Side-chain changes in a minibinder against a molybdopterin dehydrogenase FAD-binding protein

The target is a molybdopterin dehydrogenase FAD-binding protein from the TACK group of archaea, and the sequence used may be just one domain of it. The site combines loops near the N-terminus with neighbouring strands, helices and loops from further along the chain. The binder is an 85-residue helical minibinder. All structures and binding outcomes described here are computational predictions, not measurements.

Target sequence: MFYRIPEVKYHRPASLEEALELLGKLSGKARILAGGTDLVLDLKIKRYDVSDLIDVSGLKELKYITDEGGVLRIGALTTIQEIADSTIVAEKTPLLKKAAEEFAYWQVRNIATIGGNLCNASPAADTAPPLMVHEAWVRAVSMDGERRIPLKEFFKGPRTTALKPNEILAEVSIPYSQGEAWRYAYHKLGRRRGHDISVVSIAVAVRVEEGVFRDVRIALGSVAPTPVRAWSVEEELKGREASVENINRAVEKITGDIKPISDARASAEYRLHVSKELLRDMLTGLVEGGRR

Starting binder: SKKEAFREFLKDLAQEAKQEIGGMDGDTRAELLEELKEDLKYLEENPSNDVLMGLILVVIIQILRSMGMDEEAEEMEERLEEVMN

Computed backbone of the complex, before any changes:
């Protein structure tokens, strides 16, 4: 019943350097704000344990999409709509484009940023499965320098990331293959009324050569405390004939890869069931659609 | 200025909140509204927290609008303008 609500100060630094200096001084007492951070949820759970809000949304130096031949670099403040509209993203990282197009409605896509979406660390973060399949990494910056964090190591739990208290996520980097024939599928299942929050989301990329799965990458959202790769399913498929029989056997391994929970949107049992069936259909479609 | 920047941030927050609140069922919205009204009452008794008041008022306004309570939303919009001055 009785809690103390701290006095909260709002800051809008003019540069990344200024933001980092301020964050370093306020380490552990500040929260970074950008489009796509879920502040409503924080108010609902009464997370008032910060004294300072640092709004980085105006830092234009973090808004870019750059192709460096084999790697796309996306600034953390690039909006979801800018990603959805990018021909470079469509050509080089099509899973990310598909997820961006299905992210919210257009007004929110013009505010939400890729950095805000990742740092919010929702189990349902729509950009995370495509980025994990593409084996993306993030660049975290501080006054002490910078480091790369593979996205598969970035999420530590619901609303929890590998960022240190003095770090800002500055960039998402996405390697893409040149000359390899990858096939991609993305699916976001929502409730009939749950238009923007998924019951499950799945991103799949396969490379099939001579009827064999040469590589398989599968990532899921909303079915574990963090976005996850389906390592057990991938391992069962890699190096095997790209057949319905092998797909059917492999998708049964998903029980080792996900840990769904029950909530207002769906039961854990339903999420497990639909994850398996959707993945089966997606893999089958990629094998059949890739012919000729 | 800081105030102008914060006003622009609150406009963006209102759009994101509208979508998130629109996805809530009625019981969840009603519970959140009551909790935020209690927080607002506490903050009004402790007047040095305009930033948090602004954040809470924006979310309250979106909940009230989603419930068709437009007159009450207008009252809260007037309060928000007072806080931002």
């Amino acid at each position: 019943m009785f809690y103390r609500i701290p006095e909260v100060k709002y800051h809008r630094p003019a540069s990344l350097e200024e933001a980092l200096e301020l964050l370093g001084k306020l380490s552990g007492k500040a929260r970074i704000l950008a489009g796509g951070t879920d502040l409503v949820l924080d108010l609902k759970i009464k997370r008032y344990d910060v004294s300072d809000l640092i709004d980085v949304s105006g830092l234009k130096e973090l808004k870019y999409i750059t192709d460096e031949g084999g790697v796309l670099r996306i600034g953390a403040l690039t909006t979801i709509q800018e990603i959805a509209d990018s021909t470079i993203v469509a050509e080089k990282t099509p899973l990310l484009k598909k997820a961006a197009e299905e992210f919210a409605y257009w007004q929110v896509r013009n505010i939400a940023t890729i950095g805000g979406n990742l740092c919010n660390a929702s189990p349902a973060a729509d950009t995370a499965p495509p980025l994990m399949v593409h084996e993306a990494w993030v660049r975290a910056v501080s006054m002490d320098g910078e480091r790369r964090i593979p996205l598969k190591e970035f999420f530590k739990g619901p609303r929890t990331t590998a960022l240190k208290p003095n770090e800002i996520l500055a960039e998402v980097s996405i390697p893409y293959s040149q000359g390899e024939a990858w096939r991609y599928a993305y699916h976001k299942l929502g409730r009939r009324r749950g238009h923007d929050i998924s019951v499950v989301s799945i991103a799949v990329a396969v490379r099939v050569e001579e009827g064999v799965f040469r590589d398989v990458r599968i990532a899921l959202g909303s079915v574990a405390p963090t976005p996850v790769r389906a390592w057990s399913v991938e391992e069962e498929l890699k190096g095997r004939e790209a057949s319905v029989e092998n797909i059917n056997r492999a998708v049964e391994k998903i029980t080792g890869d996900i840990k769904p929970i029950s909530d207002a949107r769906a039961s854990a049992e339903y999420r497990l069931h639909v994850s398996k069936e959707l993945l089966r259909d997606m893999l089958t479609g990629l094998v059949e659609g890739g012919r000729r | 200025s800081k105030k102008e920047a914060f006003r622009e941030f609150l406009k963006d927050l209102a759009q994101e909140a509208k979508q998130e609140i629109g996805g809530m069922d009625g019981d969840t919205r009603a519970e959140l509204l009551e909790e935020l009204k209690e927080d607002l009452k506490y903050l009004e008794e402790n007047p040095s927290n305009d930033v948090l008041m602004g954040l809470i008022l924006v979310v309250i306004i979106q909940i009230l609008r989603s419930m068709g309570m437009d007159e009450e939303a207008e009252e809260m919009e007037e309060r928000l303008e007072e806080v931002m001055n």

In the starting model, the binder's first helix runs past target Tyr10, Leu39 and Ile111, its second faces target Ile5, Lys44 and Lys46, and its third meets target Val8, Leu43 and Tyr48. Each variant is made from and compared with the reference, meaning the best design so far. Substitutions always refer to the binder.

1. Glu16Asp shortens a side chain that hydrogen bonds to the target's Gly36 backbone and rests on Ile111. Asp39Glu lengthens one that hydrogen bonds to target Tyr3 and Tyr48 and forms a salt bridge with Lys46. The variant is far less likely to bind, by the model, and is dropped. Its placement is too uncertain to read contacts from. Both charges are preserved, so reach may matter at one or both positions.

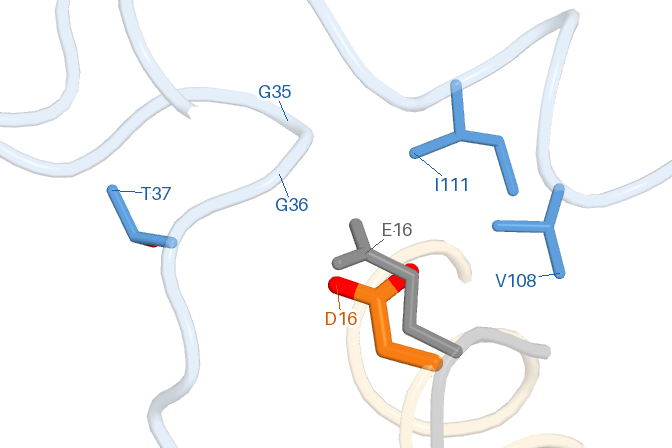
Glu16Asp overlaid on the reference pose near target Gly36 and Ile111, with the old side chain gray, the new one orange and target residues blue. The close-ups each come from a single predicted structure, whose polar contacts are dashed; the text follows the consensus of the predictions, so the two can differ.

2. Gln19Glu comes with Glu20Leu. Gln19 lies against target Ala104, Tyr105 and Val108 and hydrogen bonds to the Tyr105 backbone, while Glu20 touches target Val40 near the like-charged Asp38. Predicted affinity is much lower, so the reference stays. Leu20 keeps the Val40 contact, but Glu19 only grazes the target. Glutamate lacks glutamine's hydrogen bond donor, and its charge probably suits this largely nonpolar patch poorly.

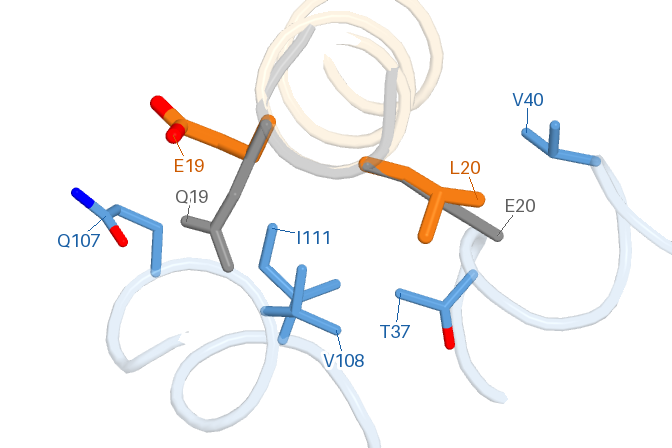
Gln19Glu and Glu20Leu near target Val40, Gln107, Val108 and Ile111, with the old binder overlaid on the new pose.

3. Lys2Gln replaces a residue that only brushes target Tyr10 and His11, and Asp39Trp replaces the acid linked to target Tyr3, Lys46 and Tyr48. This is a poorer predicted binder and is discarded. Gln2 gains a hydrogen bond to the target's Arg12 backbone, while Trp39 contacts only target Phe2. That nonpolar contact seems a poor exchange for aspartate's polar network.

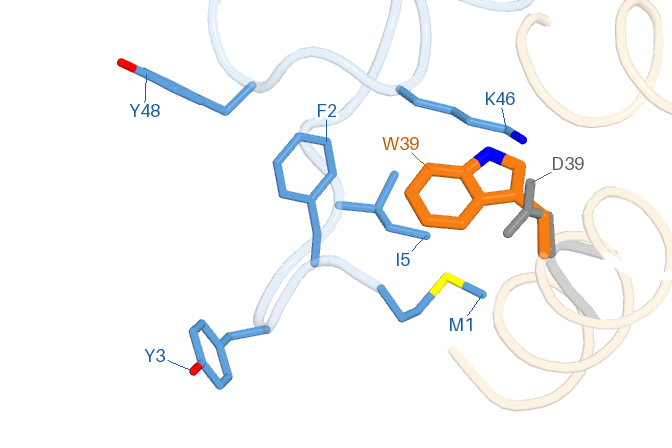
Asp39Trp among target Phe2, Tyr3, Lys46 and Tyr48.

4. Asp12Glu and Glu20Phe alter residues resting on target Ile111 and Val40, respectively. The modelled interface deteriorates sharply, and neither is kept. Glu12 forms a salt bridge with target Arg12, and Phe20 spreads over target Thr37, Val40, Leu41 and Val108. However, binder Gln15 loses Ile111, and binder Gln19 loses Ala104 and its bond to Tyr105. The new contacts may come at the cost of how the first helix sits.

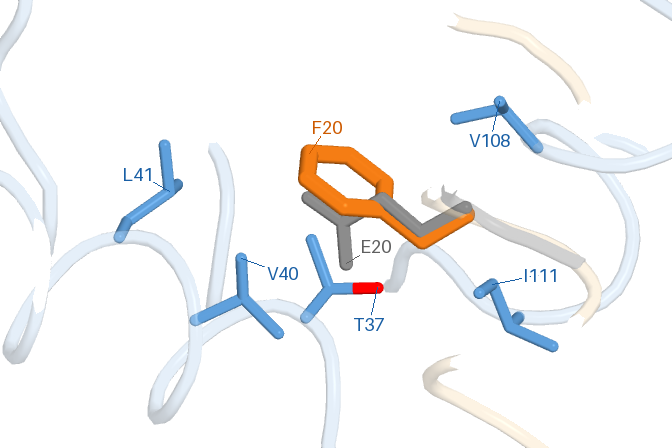
Glu20Phe beside target Thr37, Val40, Leu41 and Val108, with the old binder overlaid on the new pose.

5. Gln19Tyr changes the residue on the target's Ala104, Tyr105 and Val108 patch, and Leu32Phe changes one touching only target Lys44. Predicted affinity is higher, making this the new reference. Tyr19 keeps the patch, reaches target His195 and hydrogen bonds to its backbone. Phe32 covers target Val40 and Leu43 as well as Lys44. Both rings plausibly bury more nonpolar surface, though their contributions cannot be separated.

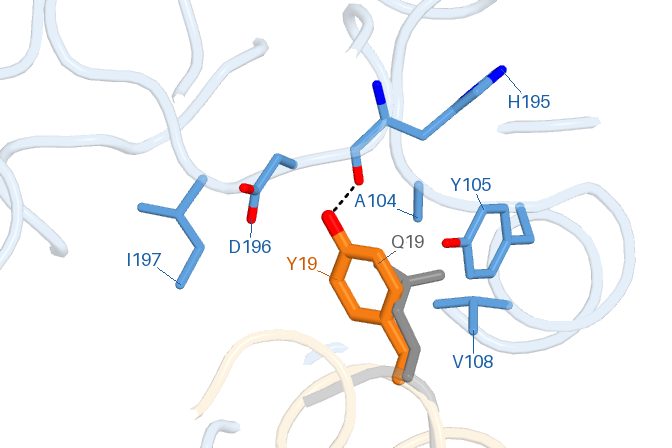
Gln19Tyr near target Ala104, Tyr105, Val108 and His195.

6. Asp12Arg and Glu16Asp change two acids that both lean on target Ile111 in this reference. Together they are predicted to be harmful and are not carried forward. Arg12 keeps Ile111 and adds a salt bridge to target Asp55 and a hydrogen bond to Ser57. Asp16 trades Ile111 for target Thr37, so lost reach at position 16 may outweigh the added polar bonds.

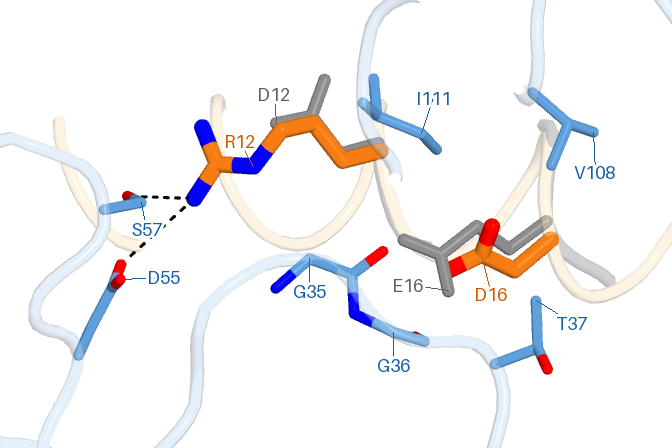
Asp12Arg and Glu16Asp near target Thr37, Asp55, Ser57 and Ile111.

7. Lys2Gln returns, this time with Leu13Phe. Lys2 hardly meets target Tyr10, and Leu13 sits on target Leu39. The modelled interface improves, and both substitutions enter the reference. Gln2 again bonds to the target's Arg12 backbone, while Phe13 spans Leu39 and Val40, probably filling that hydrophobic surface better. Lys2Gln being part of a gain here also points to Asp39Trp as the problem in variant 3.

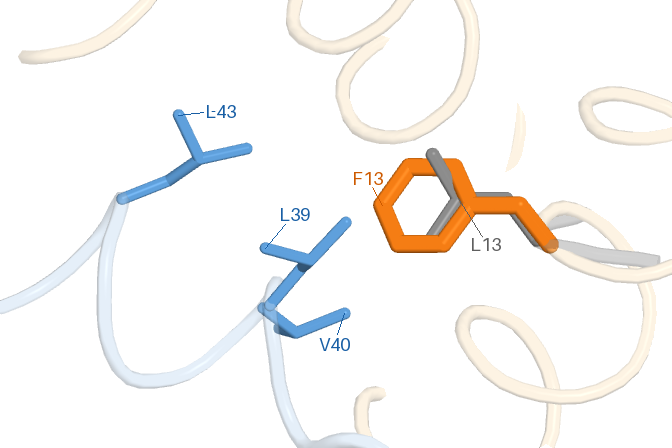
Leu13Phe against target Leu39, Val40 and Leu43.

8. Glu16Arg reverses the charge of the residue contacting target Gly36 and Ile111, and Glu20Met removes the acid next to target Val40 and Asp38. By the model, the variant is less likely to bind, so it is set aside. Arg16 bonds to the target's Gly35 backbone and touches Gly35, Gly36 and Ile111, while Met20 keeps Val40. These contacts do not explain the loss.

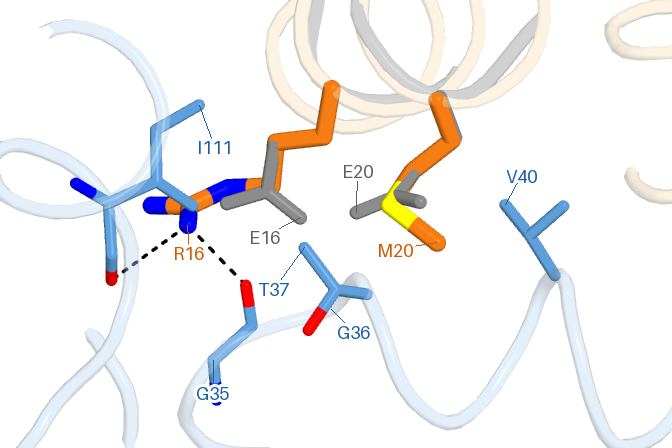
Glu16Arg and Glu20Met near target Gly35, Gly36, Val40 and Ile111, with the old binder overlaid on the new pose.

9. Glu16Asp again shortens the acid at target Gly36 and Ile111, now alongside Leu52Met, where leucine touches target Ile5 and Tyr48. Predicted affinity is lower, and the reference is unchanged. Met52 adds target Val8. Asp16 keeps the Gly36 bond but swaps Ile111 for Thr37, and binder Asp12 and Gln15 also leave Ile111. The shorter acid may draw the helix off this hydrophobic residue.

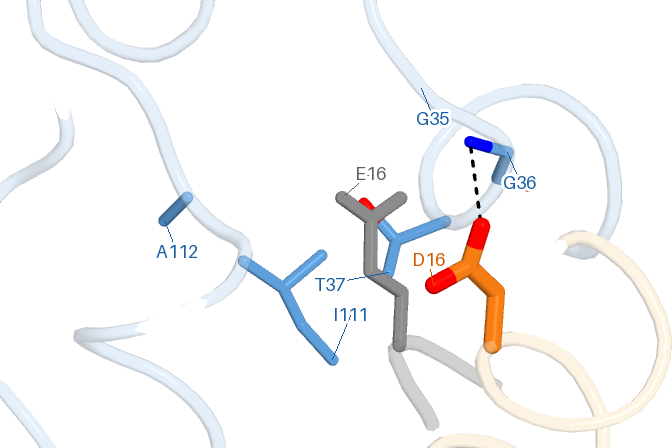
Glu16Asp near target Gly36, Thr37 and Ile111.

10. Ala17Ile enlarges a residue that just skims target Val40. Asn49Asp alters a loop residue that touches target Glu7 and hydrogen bonds to the backbone of Pro6 and Val8. The result is a much poorer predicted binder and is rejected. Ile17 now rests on Val40, but Asp49 retains only the Glu7 contact. Losing the amide donor and putting an acid beside a glutamate is a plausible cause, although crowding by Ile17 is not excluded.

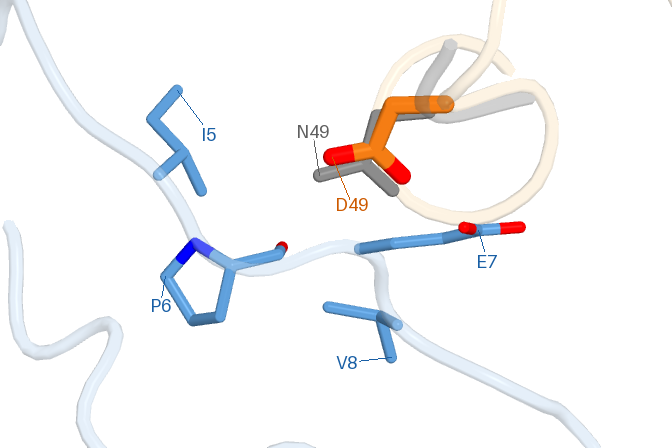
Asn49Asp beside target Pro6, Glu7 and Val8.

11. Asn46Gln lengthens a loop residue with no consistent target contact, and Leu52Arg replaces the leucine on target Ile5 and Tyr48. The pair is predicted to be helpful and joins the reference. Gln46 and binder Pro47 now meet target Tyr3, and binder Asp39 gains a salt bridge with target Arg4. Arg52 lies along target Ile5, Val8 and Tyr48 and bonds to the Pro6 backbone. Met52 had the same packing partners without that bond, so a long side chain tipped with donors may suit this spot, though neither was tried alone.

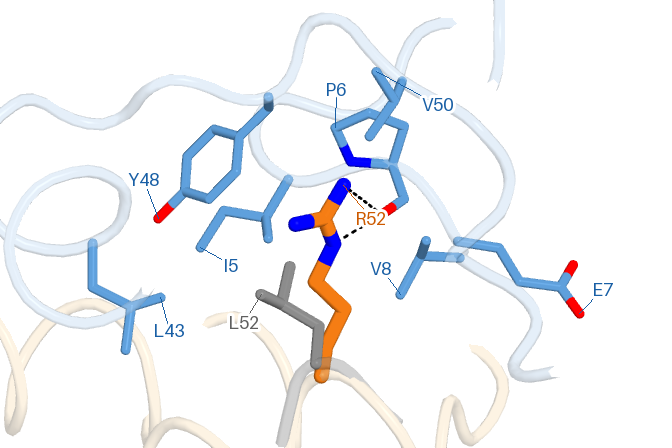
Leu52Arg among target Ile5, Pro6, Val8 and Tyr48.

12. Ala5Phe puts a ring where alanine touches target Arg12, and Phe13Met removes the ring lying on target Leu39 and Val40. The modelled interface deteriorates, so the reference stands. Phe5 contacts target Tyr10 and Arg12, with a backbone hydrogen bond to Tyr10. Met13 reaches only Leu39, as leucine did, and binder Tyr42 and Pro47 lose contacts with the target's N-terminal loop. Reduced coverage at position 13 may contribute.

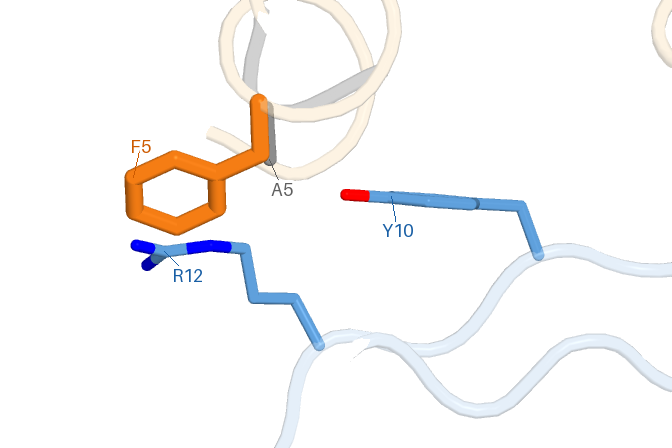
Ala5Phe next to target Tyr10 and Arg12.

13. Phe9Lys replaces a ring nestled against target Tyr10, Leu33 and Leu39, while Asp12His changes a neighbour of target Ile111. This variant is less likely to bind, by the model, and is not kept. His12 still touches Ile111. Lys9 keeps Tyr10 and Leu33 but exchanges Leu39 for Asp55. A flexible, charged chain probably fills this hydrophobic site less well than a ring.

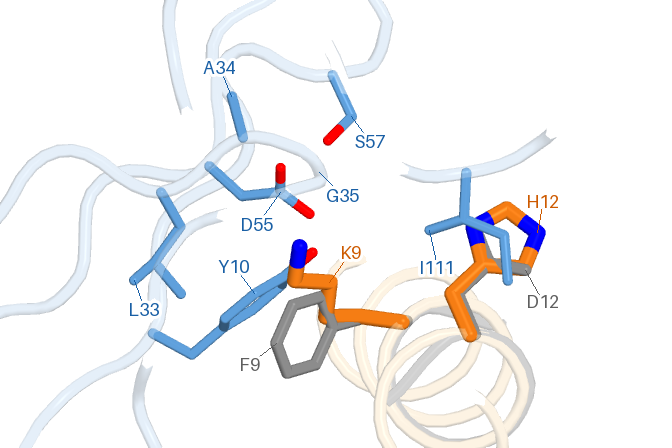
Phe9Lys and Asp12His near target Tyr10, Leu33, Asp55 and Ile111.

14. Phe13His makes the ring on target Leu39 and Val40 polar, and Met24Glu charges a loop residue that scarcely reaches Val40. Predicted affinity is far lower, and both are dropped. His13 moves to target Gly35 and Gly36, and Glu24 finds no stable partner. The whole binder shifts, with its Phe9 leaving target Tyr10 and Leu39 and its Glu16 leaving Ile111. This suggests that a nonpolar residue at position 13 helps hold the pose.

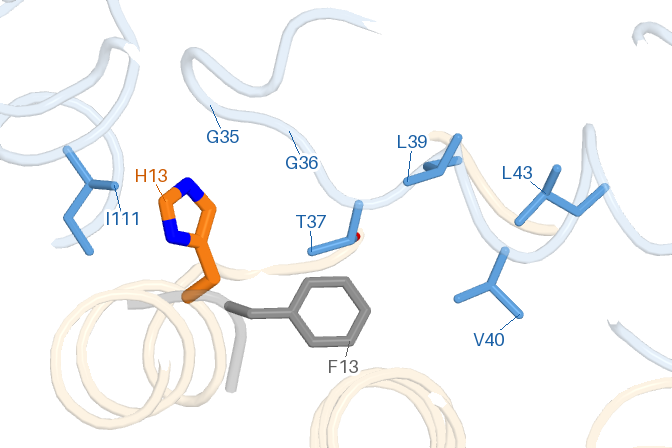
Phe13His near target Gly35, Gly36, Leu39 and Val40.

The best design overall is variant 11, which carries Lys2Gln, Leu13Phe, Gln19Tyr, Leu32Phe, Asn46Gln and Leu52Arg. It is a far better predicted binder than the starting design, and its interface is modelled with confidence.

Final binder: SQKEAFREFLKDFAQEAKYEIGGMDGDTRAEFLEELKEDLKYLEEQPSNDVRMGLILVVIIQILRSMGMDEEAEEMEERLEEVMN

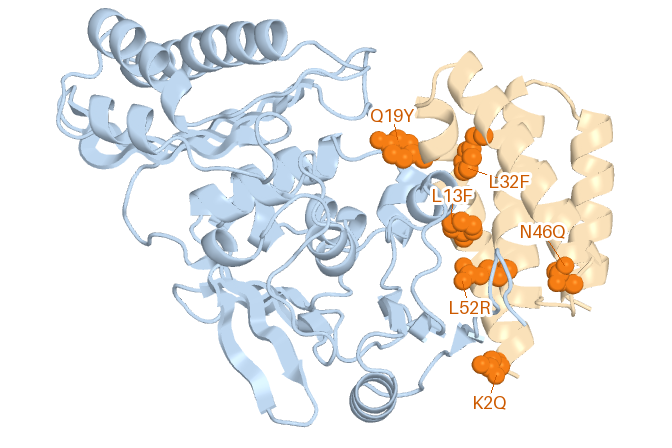
The final complex, with the target pale blue, the binder pale orange and side chains that differ from the start shown as orange spheres.

Because substitutions came in pairs, preferences at single positions are inferences. The predictions favor phenylalanines at binder positions 9, 13 and 32, covering the target's nonpolar surface from Tyr10 and Leu33 to Leu39, Val40 and Leu43. They also favor tyrosine at 19, which can both pack on target Ala104, Tyr105 and Val108 and bond to the His195 backbone.

The polar positions appear to need the right length and bonding groups: binder Glu16 for target Gly36 and Ile111, binder Asp39 for target Arg4, Lys46 and Tyr48, and a neutral amide at 49 beside target Glu7. Binder Arg52 suits the target's Ile5 to Val8 loop, with Gln46 touching target Tyr3 nearby.

The predictions argue against polar residues at binder positions 9 and 13, acids at 19 and 49, and shortening Glu16. Every variant that replaces binder Asp12 or Glu20 also fares worse, even though Glu20 sits near a like charge. On this target, an added salt bridge or larger side chain is not enough on its own, particularly when the first helix gives up existing contacts.